Antibody Fv variants against the UPF0201 protein AArcMg_3524

The Fv covers a patch of AArcMg_3524 built mostly from beta strands, together with a connecting loop and part of a neighbouring helix. It is an acidic surface, rich in glutamates, with an arginine lying among them and a phenylalanine on the loop.

The target sequence is: MTGVYRVDVEITAPVFDTEVTSRVADAITSIFPNADLEESFGEIRGEAHSLEHFSELLHRQEILDTARGEFFSNREGDVFSFALKKQAAFEGRVNFSVGEPDELGEIAVRVRVDEPTLEAYVDQVAPPTEDGRPVEG

The starting Fv is: VH: EVQLVQSGAEVKKPGESLKISCKGSGYKASITNIGWVRQMPGKGLEWMGIISLANSRTRYSPSFQGQVTISADKSITTAYLQWSSLKASDTAMYYCARFTFGTKAKILHWGQGTLVTVSS VL: DIVMTQTPLSSPVTLGQPASISCRSSQSLLNNDGKNHLYWLQQRPGQPPRLLIYEASNRASGVPDRFSGSGAGTDFTLKISRVEAEDVGVYYCMQKDPDSATFGGGTKVEIK

Backbone model:
Amino acid sequence: MTGVYRVDVEITAPVFDTEVTSRVADAITSIFPNADLEESFGEIRGEAHSLEHFSELLHRQEILDTARGEFFSNREGDVFSFALKKQAAFEGRVNFSVGEPDELGEIAVRVRVDEPTLEAYVDQVAPPTEDGRPVEG
Amino acid sequence: EVQLVQSGAEVKKPGESLKISCKGSGYKASITNIGWVRQMPGKGLEWMGIISLANSRTRYSPSFQGQVTISADKSITTAYLQWSSLKASDTAMYYCARFTFGTKAKILHWGQGTLVTVSS
Amino acid sequence: DIVMTQTPLSSPVTLGQPASISCRSSQSLLNNDGKNHLYWLQQRPGQPPRLLIYEASNRASGVPDRFSGSGAGTDFTLKISRVEAEDVGVYYCMQKDPDSATFGGGTKVEIK
């Protein structure tokens, strides 16, 4: 059932000379609205403690299975990670970046789950689907 | 909650070395930048430089390049400001500061200050 | 380097009367995002500075609405609509880039 989640979300994105810092920051916060951001030395770093809005976007875009695949394939213990395309994020959309990064880089996200477990949290963020619909436990 | 706690006041003689500290709590070192600001007695604020705790990269104000050393120890979330040979003109209050932003507001966090007195 | 020039250097005011502080930069502070990267700080006697206004006109959290900022480009103004005793202190404008900052020389506000 609903429980207390303890997660640390770390976000990193480069800001190239041809980019506007506030636009990259807006792209990040359009997906992670509660992130606290810092910028220096050509990059933005962010910290958040919830993926609630990100999960909402995954549901709305109907990409839950894709997201689960990315989370588990990049898992290390109680940490999972993924990368997002900046272009989709500029439009407030989630598009997972796989393979070589775009020329302007990507939004890198690292999530450490302290409580309850990584699997339970992934199920909360991107539940398994059956016939294209989320399976509720 | 972010807190910046600076080391205590110092009384020194010209020619002595000094290293003062700014320790952060309530944040991760990998996403924190610490700037240093000087305020000479009765004078205004002066930007000295900044360091990233994530990778120890630094940028100095031209007026302070070569005059001080800014360093960090990521393992204890601490930034340092260091002189190899103090001058009487280094007598001042020194602040550390951190600037963050998000969707709601921009926040400028300040340490409590470290008074450095350099006199014969 | 950007030079920030404040006027006046000292602003004695009668309680309840307005105060106005000017800041001029040697370069436009209007970024390509359409925002002016100009900040106002207050430093009460014996205290560290605190942020009052960010991006020229936005009040920071907990700042009373008698403080307002205006201006664009190279000319900016901080106004206190009705000065109170707790407003005594030195006010600084600041331009801020990600890796650097420049402060104005300060304006001392005091009750006459």
């Amino acid at each position: 059932m609903t429980g207390v989640y303890r997660v640390d979300v770390e976000i990193t994105a480069p800001v190239f000379d041809t980019e506007v810092t506030s636009r990259v920051a807006d792209a990040i916060t359009s997906i992670f609205p509660n992130a606290d951001l810092e910028e220096s030395f050509g990059e933005i770093r962010g910290e958040a403690h919830s993926l609630e809005h990100f999960s909402e976007l995954l549901h709305r875009q109907e990409i839950l299975d894709t997201a689960r695949g990315e989370f588990f394939s990049n898992r290390e213990g109680d940490v999972f990670s993924f990368a997002l395309k900046k272009q989709a994020a500029f439009e407030g959309r989630v598009n997972f970046s796989v393979g070589e990064p775009d020329e302007l880089g990507e939004i890198a996200v690292r999530v450490r789950v302290d409580e309850p477990t990584l699997e339970a949290y992934v199920d909360q963020v991107a539940p398994p689907t059956e016939d294209g619909r989320p399976v509720e436990g | 909650e972010v807190q910046l706690v600076q080391s205590g006041a110092e009384v020194k003689k010209p020619g002595e070395s000094l290293k003062i500290s700014c320790k952060g709590s309530g944040y991760k070192a990998s996403i924190t930048n610490i700037g240093w600001v000087r305020q000479m007695p009765g004078k205004g604020l002066e930007w000295m430089g900044i360091i990233s705790l994530a990778n120890s990269r630094t940028r100095y104000s031209p007026s302070f390049q070569g005059q001080v050393t800014i360093s960090a120890d990521k393992s204890i979330t601490t930034a340092y400001l260091q002189w190899s040979s103090l001058k009487a003109s280094d007598t001042a209050m020194y602040y550390c500061a951190r600037f963050t932003f998000g969707t709601k507001a921009k926040i400028l966090h300040w340490g409590q200050g470290t008074l450095v007195t350099v006199s014969s | 380097d950007i030079v920030m020039t404040q006027t006046p250097l000292s602003s004695p005011v009668t309680l309840g009367q307005p105060a106005s502080i000017s800041c001029r930069s040697s370069q436009s502070l209007l970024n390509n995002d359409g925002k002016n990267h100009l900040y106002w700080l207050q430093q009460r006697p014996g205290q560290p500075p605190r942020l009052l206004i960010y991006e020229a006109s936005n009040r920071a959290s907990g700042v009373p609405d008698r403080f307002s900022g205006s201006g664009a480009g190279t000319d900016f103004t901080l106004k206190i609509s009705r000065v109170e005793a707790e407003d005594v202190g030195v006010y600084y404008c600041m331009q801020k880039d990600p890796d650097s900052a420049t402060f104005g020389g300060g304006t001392k506000v005091e009750i006459k």

All structures and effects on binding described here come from computation, and none has been measured in an experiment. Numbering runs sequentially along each chain, and Fv residues are marked heavy or light.

At the start, heavy CDR-H1 lies across the strands around target E10, E38, S40, R45 and E47, while CDR-H2 meets target F41 and R45. Heavy CDR-H3 reaches from target L37, E38 and E39 to the helix at A25. The light chain touches target V20 and S22 and the stretch from E39 to F41. This design is the first running best.

The first candidate, heavy F101->Y, is predicted to bind much worse. The phenylalanine, in CDR-H3, rests against target A25, L37, E38 and E39, and its backbone hydrogen bonds to that of L37. Tyrosine adds only a hydroxyl, which may lack room or a partner here, but the variant cannot be placed reliably enough to tell. The phenylalanine stays.

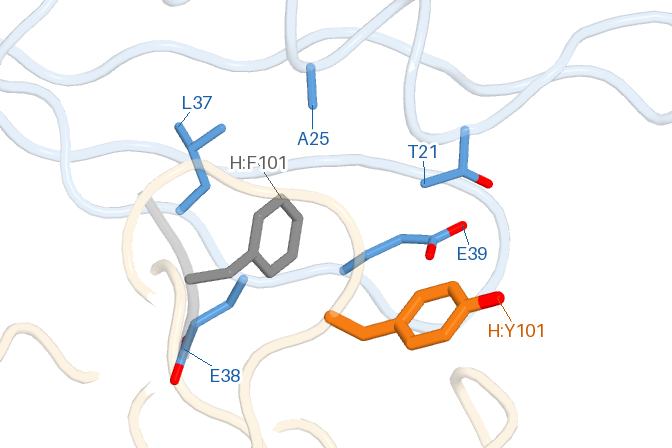
Heavy F101->Y is overlaid on the earlier pose near target A25, L37, E38 and E39, with the old side chain gray, the new one orange and target residues blue. The close-ups each come from a single predicted structure, whose polar contacts are dashed; the text follows the consensus of the predictions, so the two can differ.

With heavy R98->H/T103->H, both in CDR-H3, the modelled interface improves. Heavy R98 forms a salt bridge with target E38, which H98 replaces with a hydrogen bond and packing. Heavy T103 touches target T29 and P33 and hydrogen bonds to the P33 backbone, whereas H103 lies against target A25, T29 and L37. Elsewhere, heavy I31 gains target D36, and heavy F101 loses its packing on target L37 and E38 along with the backbone hydrogen bond. The ring at 103 may fill the space between helix and strand better, though this candidate alone cannot divide the credit. The pair is carried forward as the running best.

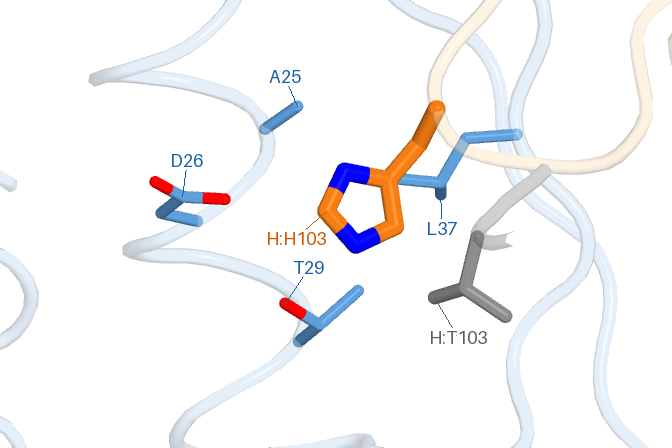
Heavy T103->H is shown in the new pose with target A25, D26, T29 and L37.

Heavy H103->T, which restores the threonine while keeping H98, is predicted to impair binding severely. It removes the ring that meets target A25, T29 and L37, and no dependable pose emerges to show what threonine does instead. The histidine at 103 therefore appears to matter, at least alongside H98, and it is retained.

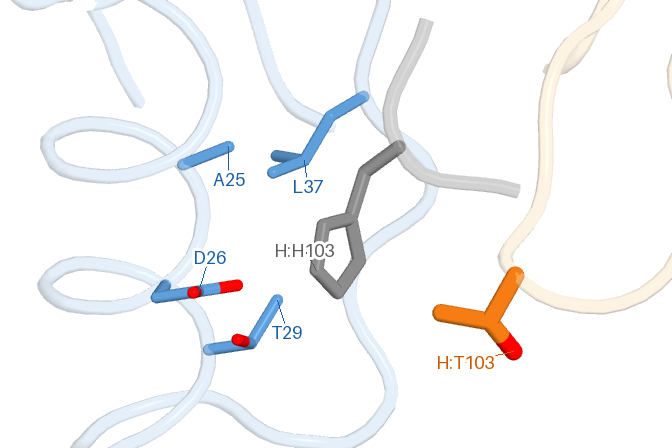
Heavy H103->T is overlaid on the earlier pose beside target A25, D26, T29 and L37.

In CDR-H1, heavy S30->F is predicted to boost binding. In the running best, the serine touches target E10, hydrogen bonds to E47 and makes a backbone hydrogen bond with R45. Phenylalanine gives up those bonds and spreads over target E10, I11, R45 and G46, while heavy H103 loses its contact with target A25. Even a charged sheet offers nonpolar surface, along the stems of its long side chains and beside a glycine, and covering that surface plausibly outweighs exposed hydrogen bonds. F30 joins the running best.

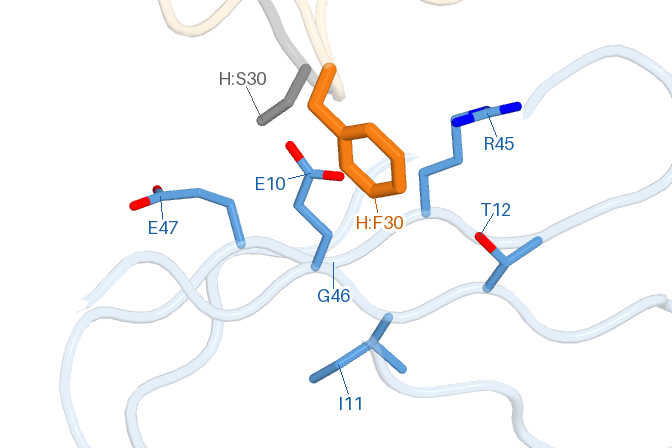
Heavy S30->F is shown with target E10, I11, T12, R45, G46 and E47.

Further along the same loop, heavy N33->Y makes the Fv far less likely to bind, by the model. The asparagine hydrogen bonds to target S40. A tyrosine ring is probably too long to serve that partner without pushing the loop away, although the variant's placement is too uncertain to confirm a clash. The running best is unchanged.

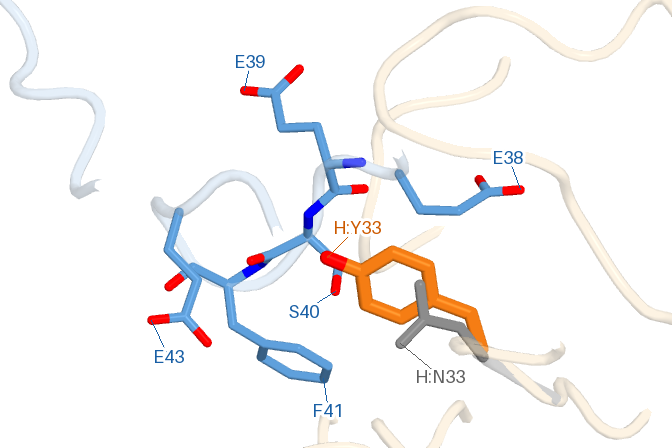
Heavy N33->Y is overlaid on the earlier pose near target E38, E39, S40, F41 and E43.

Heavy N33->D is predicted to diminish binding sharply. Aspartate is about the size of the asparagine that bonds to target S40, so bulk is an unlikely cause. It lacks the amide's hydrogen bond donor and brings negative charge to an acidic surface. Either could be responsible, and there is no trustworthy pose to decide between them. The substitution is dropped.

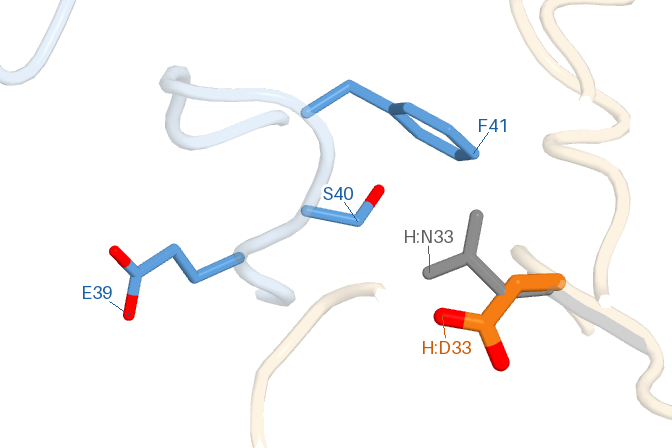
Heavy N33->D is overlaid on the earlier pose beside target E39, S40 and F41.

The next candidate carries heavy F30->S/R57->Q, and the modelled interface deteriorates greatly. The ring's broad contact with the sheet shrinks to a serine hydrogen bond with target R45. In CDR-H2, heavy R57 lies against target F41 and bonds to its backbone, whereas Q57 makes the same kinds of contact with target D17. The whole Fv shifts: heavy T32, I50 and N55 pick up target E43, F41 and the V15 backbone respectively, while heavy K28 leaves target E47 and heavy I31 leaves target D36 and R45. The new contacts apparently do not repay the losses, but the share due to Q57 is unknown. Neither substitution is kept.

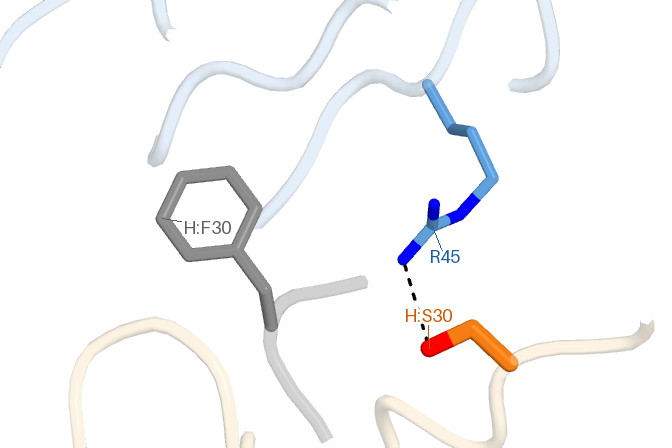
Heavy F30->S is shown in the new pose with target R45.

Heavy R59->W, also in CDR-H2, is predicted to bind far worse. The arginine only grazes target F41, and the tryptophan variant has no reliable placement, so the contacts do not explain the result. Added bulk and the loss of a positive charge facing an acidic target are both possibilities. R59 stays.

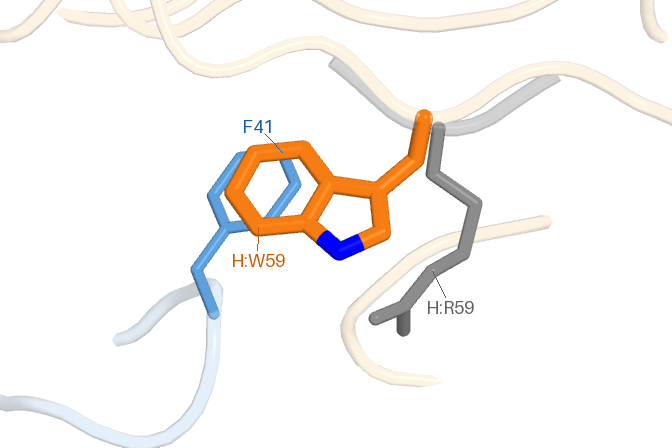
Heavy R59->W is overlaid on the earlier pose next to target F41.

Together, heavy N33->H/R57->L are predicted to impair binding strongly. The original residues hydrogen bond to target S40 and the F41 backbone respectively, with the arginine also leaning on F41. Histidine is bulkier than asparagine, and a leucine side chain cannot hydrogen bond, so both holds on this part of the target may suffer. The pose is unresolved and the two effects cannot be separated. The running best stands.

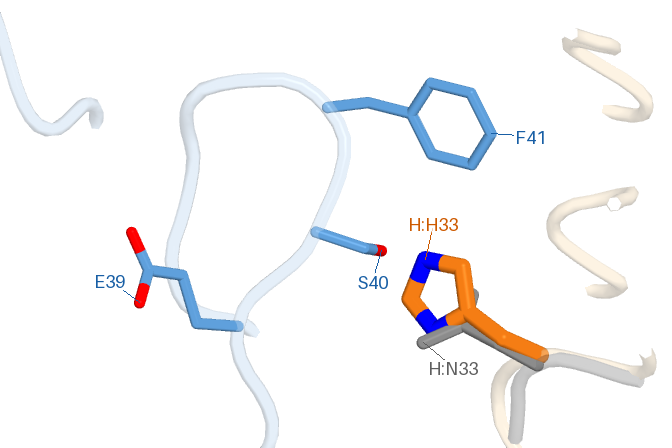
Heavy N33->H is overlaid on the earlier pose near target E39, S40 and F41.

The candidate with heavy I51->M is much less likely to bind, by the model. This CDR-H2 isoleucine scarcely reaches target F41, and the methionine variant yields no convincing pose, so direct contacts offer little explanation. The position usually points into the antibody domain, where a branched side chain may brace the loop better than a flexible one. I51 is retained.

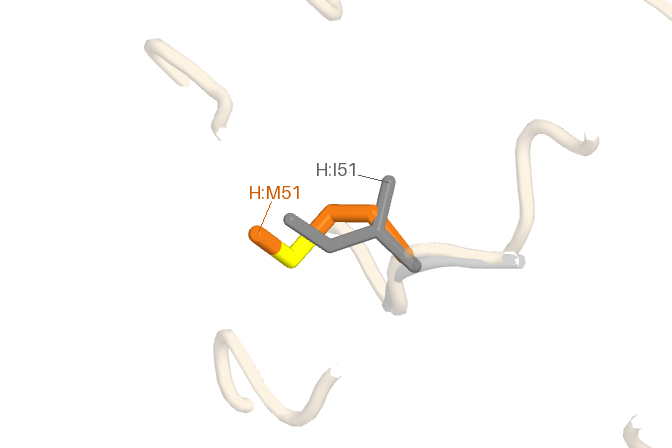
Heavy I51->M is overlaid on the earlier pose, with no target residue near enough to be drawn.

Back in CDR-H1, heavy N33->S is predicted to improve binding. Serine keeps the hydrogen bond to target S40, and heavy F30 gains a backbone hydrogen bond with target R45. A shorter neutral side chain may let the loop settle closer to the sheet, a reading that also fits the results with tyrosine, aspartate and the histidine-containing pair. This becomes the running best.

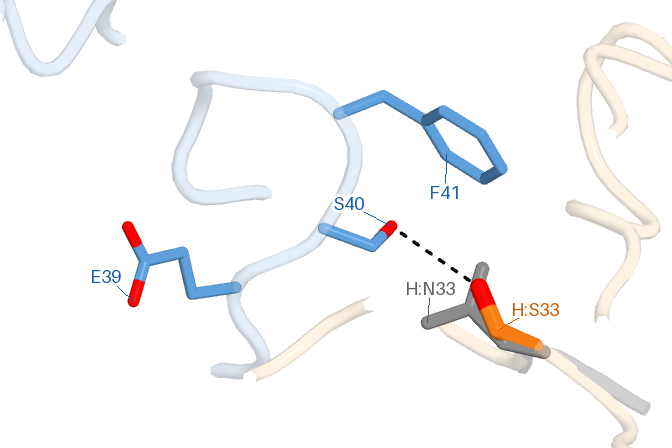
Heavy N33->S is shown with target E39, S40 and F41.

On substituting heavy I31->E, the modelled interface deteriorates badly. The isoleucine sits in the middle of the sheet, against target D36, E38, R45, G46 and E47. The variant cannot be positioned with confidence, but a carboxylate among these acidic residues would probably be repelled despite the nearby arginine, and the nonpolar packing would likely suffer too. I31 stays.

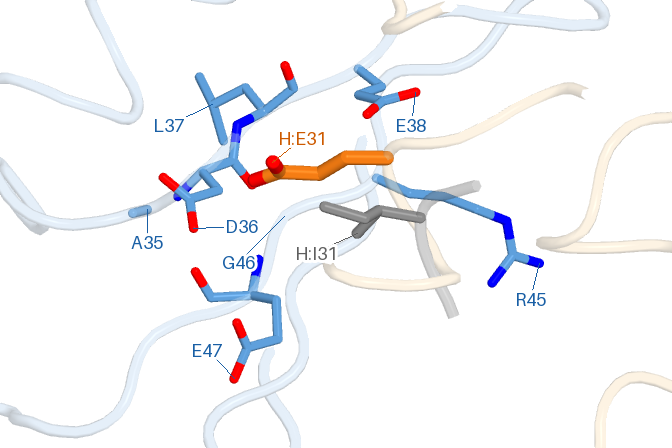
Heavy I31->E is overlaid on the earlier pose among target D36, E38, R45, G46 and E47.

Heavy F30->S, made on its own, is predicted to diminish binding greatly. Where phenylalanine covers target E10, I11, R45 and G46 and has a backbone hydrogen bond with R45, serine merely brushes E10 and R45. Heavy T32 gains a backbone hydrogen bond with target E38, but heavy I31 loses target D36. This isolates the value of the ring, which remains in the running best.

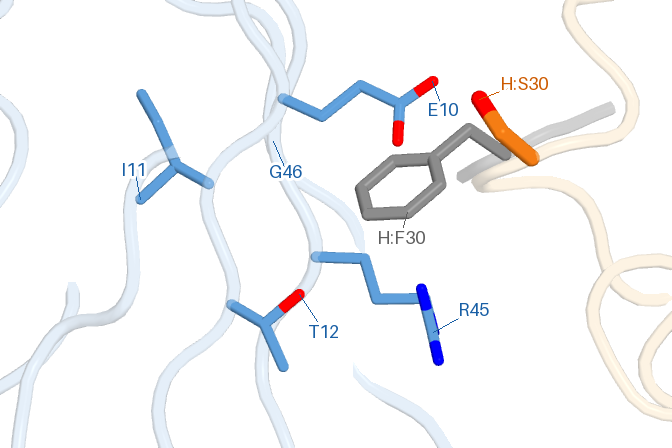
Heavy F30->S is shown with target E10, I11, T12, R45 and G46.

In CDR-L1, light D33->L is predicted to impair binding severely. The aspartate lies at the rim of the interface, only just reaching target V20 and S22, and the leucine variant has no dependable placement, so the contacts leave the result unexplained. A small polar side chain may help shape the loop or suit this exposed edge better than a larger nonpolar one. The running best keeps light D33.

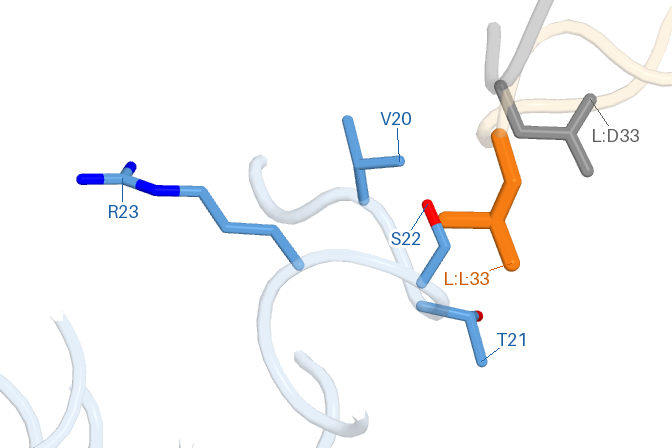
Light D33->L is overlaid on the earlier pose near target V20, T21, S22 and R23.

The combination heavy F30->S/H98->R is predicted to bind much worse. Serine trades the ring's packing for a hydrogen bond to target E10, and arginine replaces the histidine's hydrogen bond to target E38 with packing and a salt bridge. Heavy K28 gains a salt bridge with target D8 but also approaches the like charge of target R112. Heavy I31 loses target D36 and E38, and heavy A54 loses target R45. The new salt bridges do not appear to make up for the missing ring. Since F30->S alone is already very costly, the result does not rank arginine against histidine at 98. Neither change is carried forward.

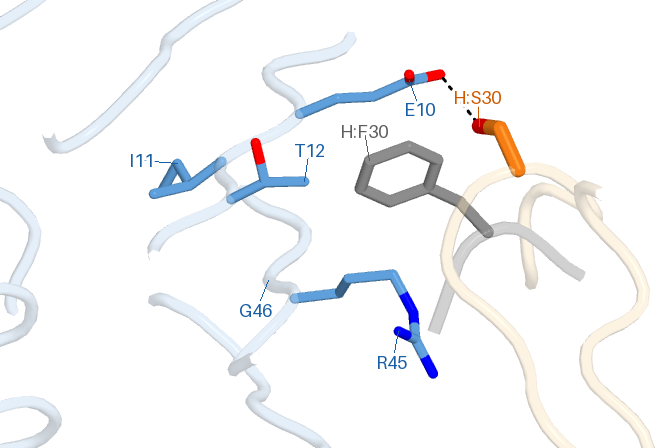
Heavy F30->S, from the candidate that also carries heavy H98->R, is shown with target E10, I11, T12, R45 and G46.

The best design overall carries heavy S30->F/N33->S/R98->H/T103->H. It is predicted to bind far better than the starting Fv, and its interface is modelled with confidence.

Its sequence is: VH: EVQLVQSGAEVKKPGESLKISCKGSGYKAFITSIGWVRQMPGKGLEWMGIISLANSRTRYSPSFQGQVTISADKSITTAYLQWSSLKASDTAMYYCAHFTFGHKAKILHWGQGTLVTVSS VL: DIVMTQTPLSSPVTLGQPASISCRSSQSLLNNDGKNHLYWLQQRPGQPPRLLIYEASNRASGVPDRFSGSGAGTDFTLKISRVEAEDVGVYYCMQKDPDSATFGGGTKVEIK

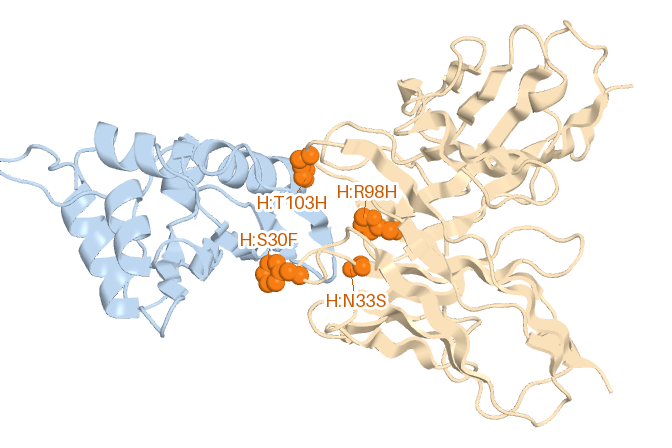
The whole final complex is shown with the target pale blue, the Fv pale orange and the side chains that differ from the start as orange spheres.

Against this target, the predictions favor nonpolar cover for the sheet: an aromatic ring at heavy 30 over target E10, I11, R45 and G46, and isoleucine at heavy 31 beside it. They favor a small neutral hydrogen bonding residue at heavy 33 for target S40, and histidine over threonine at heavy 103 by the helix. Heavy H98 supplies a hydrogen bond to target E38, and heavy R57 and light D99 hold target F41 by packing and backbone hydrogen bonds, though the individual worth of these three is not isolated. The model also prefers heavy F101, I51 and R59 and light D33 to the one alternative tried at each, although none is prominent among the final contacts. By these predictions, the things to avoid are new negative charge at heavy 31 or 33, bulk at heavy 33, and trading the ring at heavy 30 for a small polar side chain.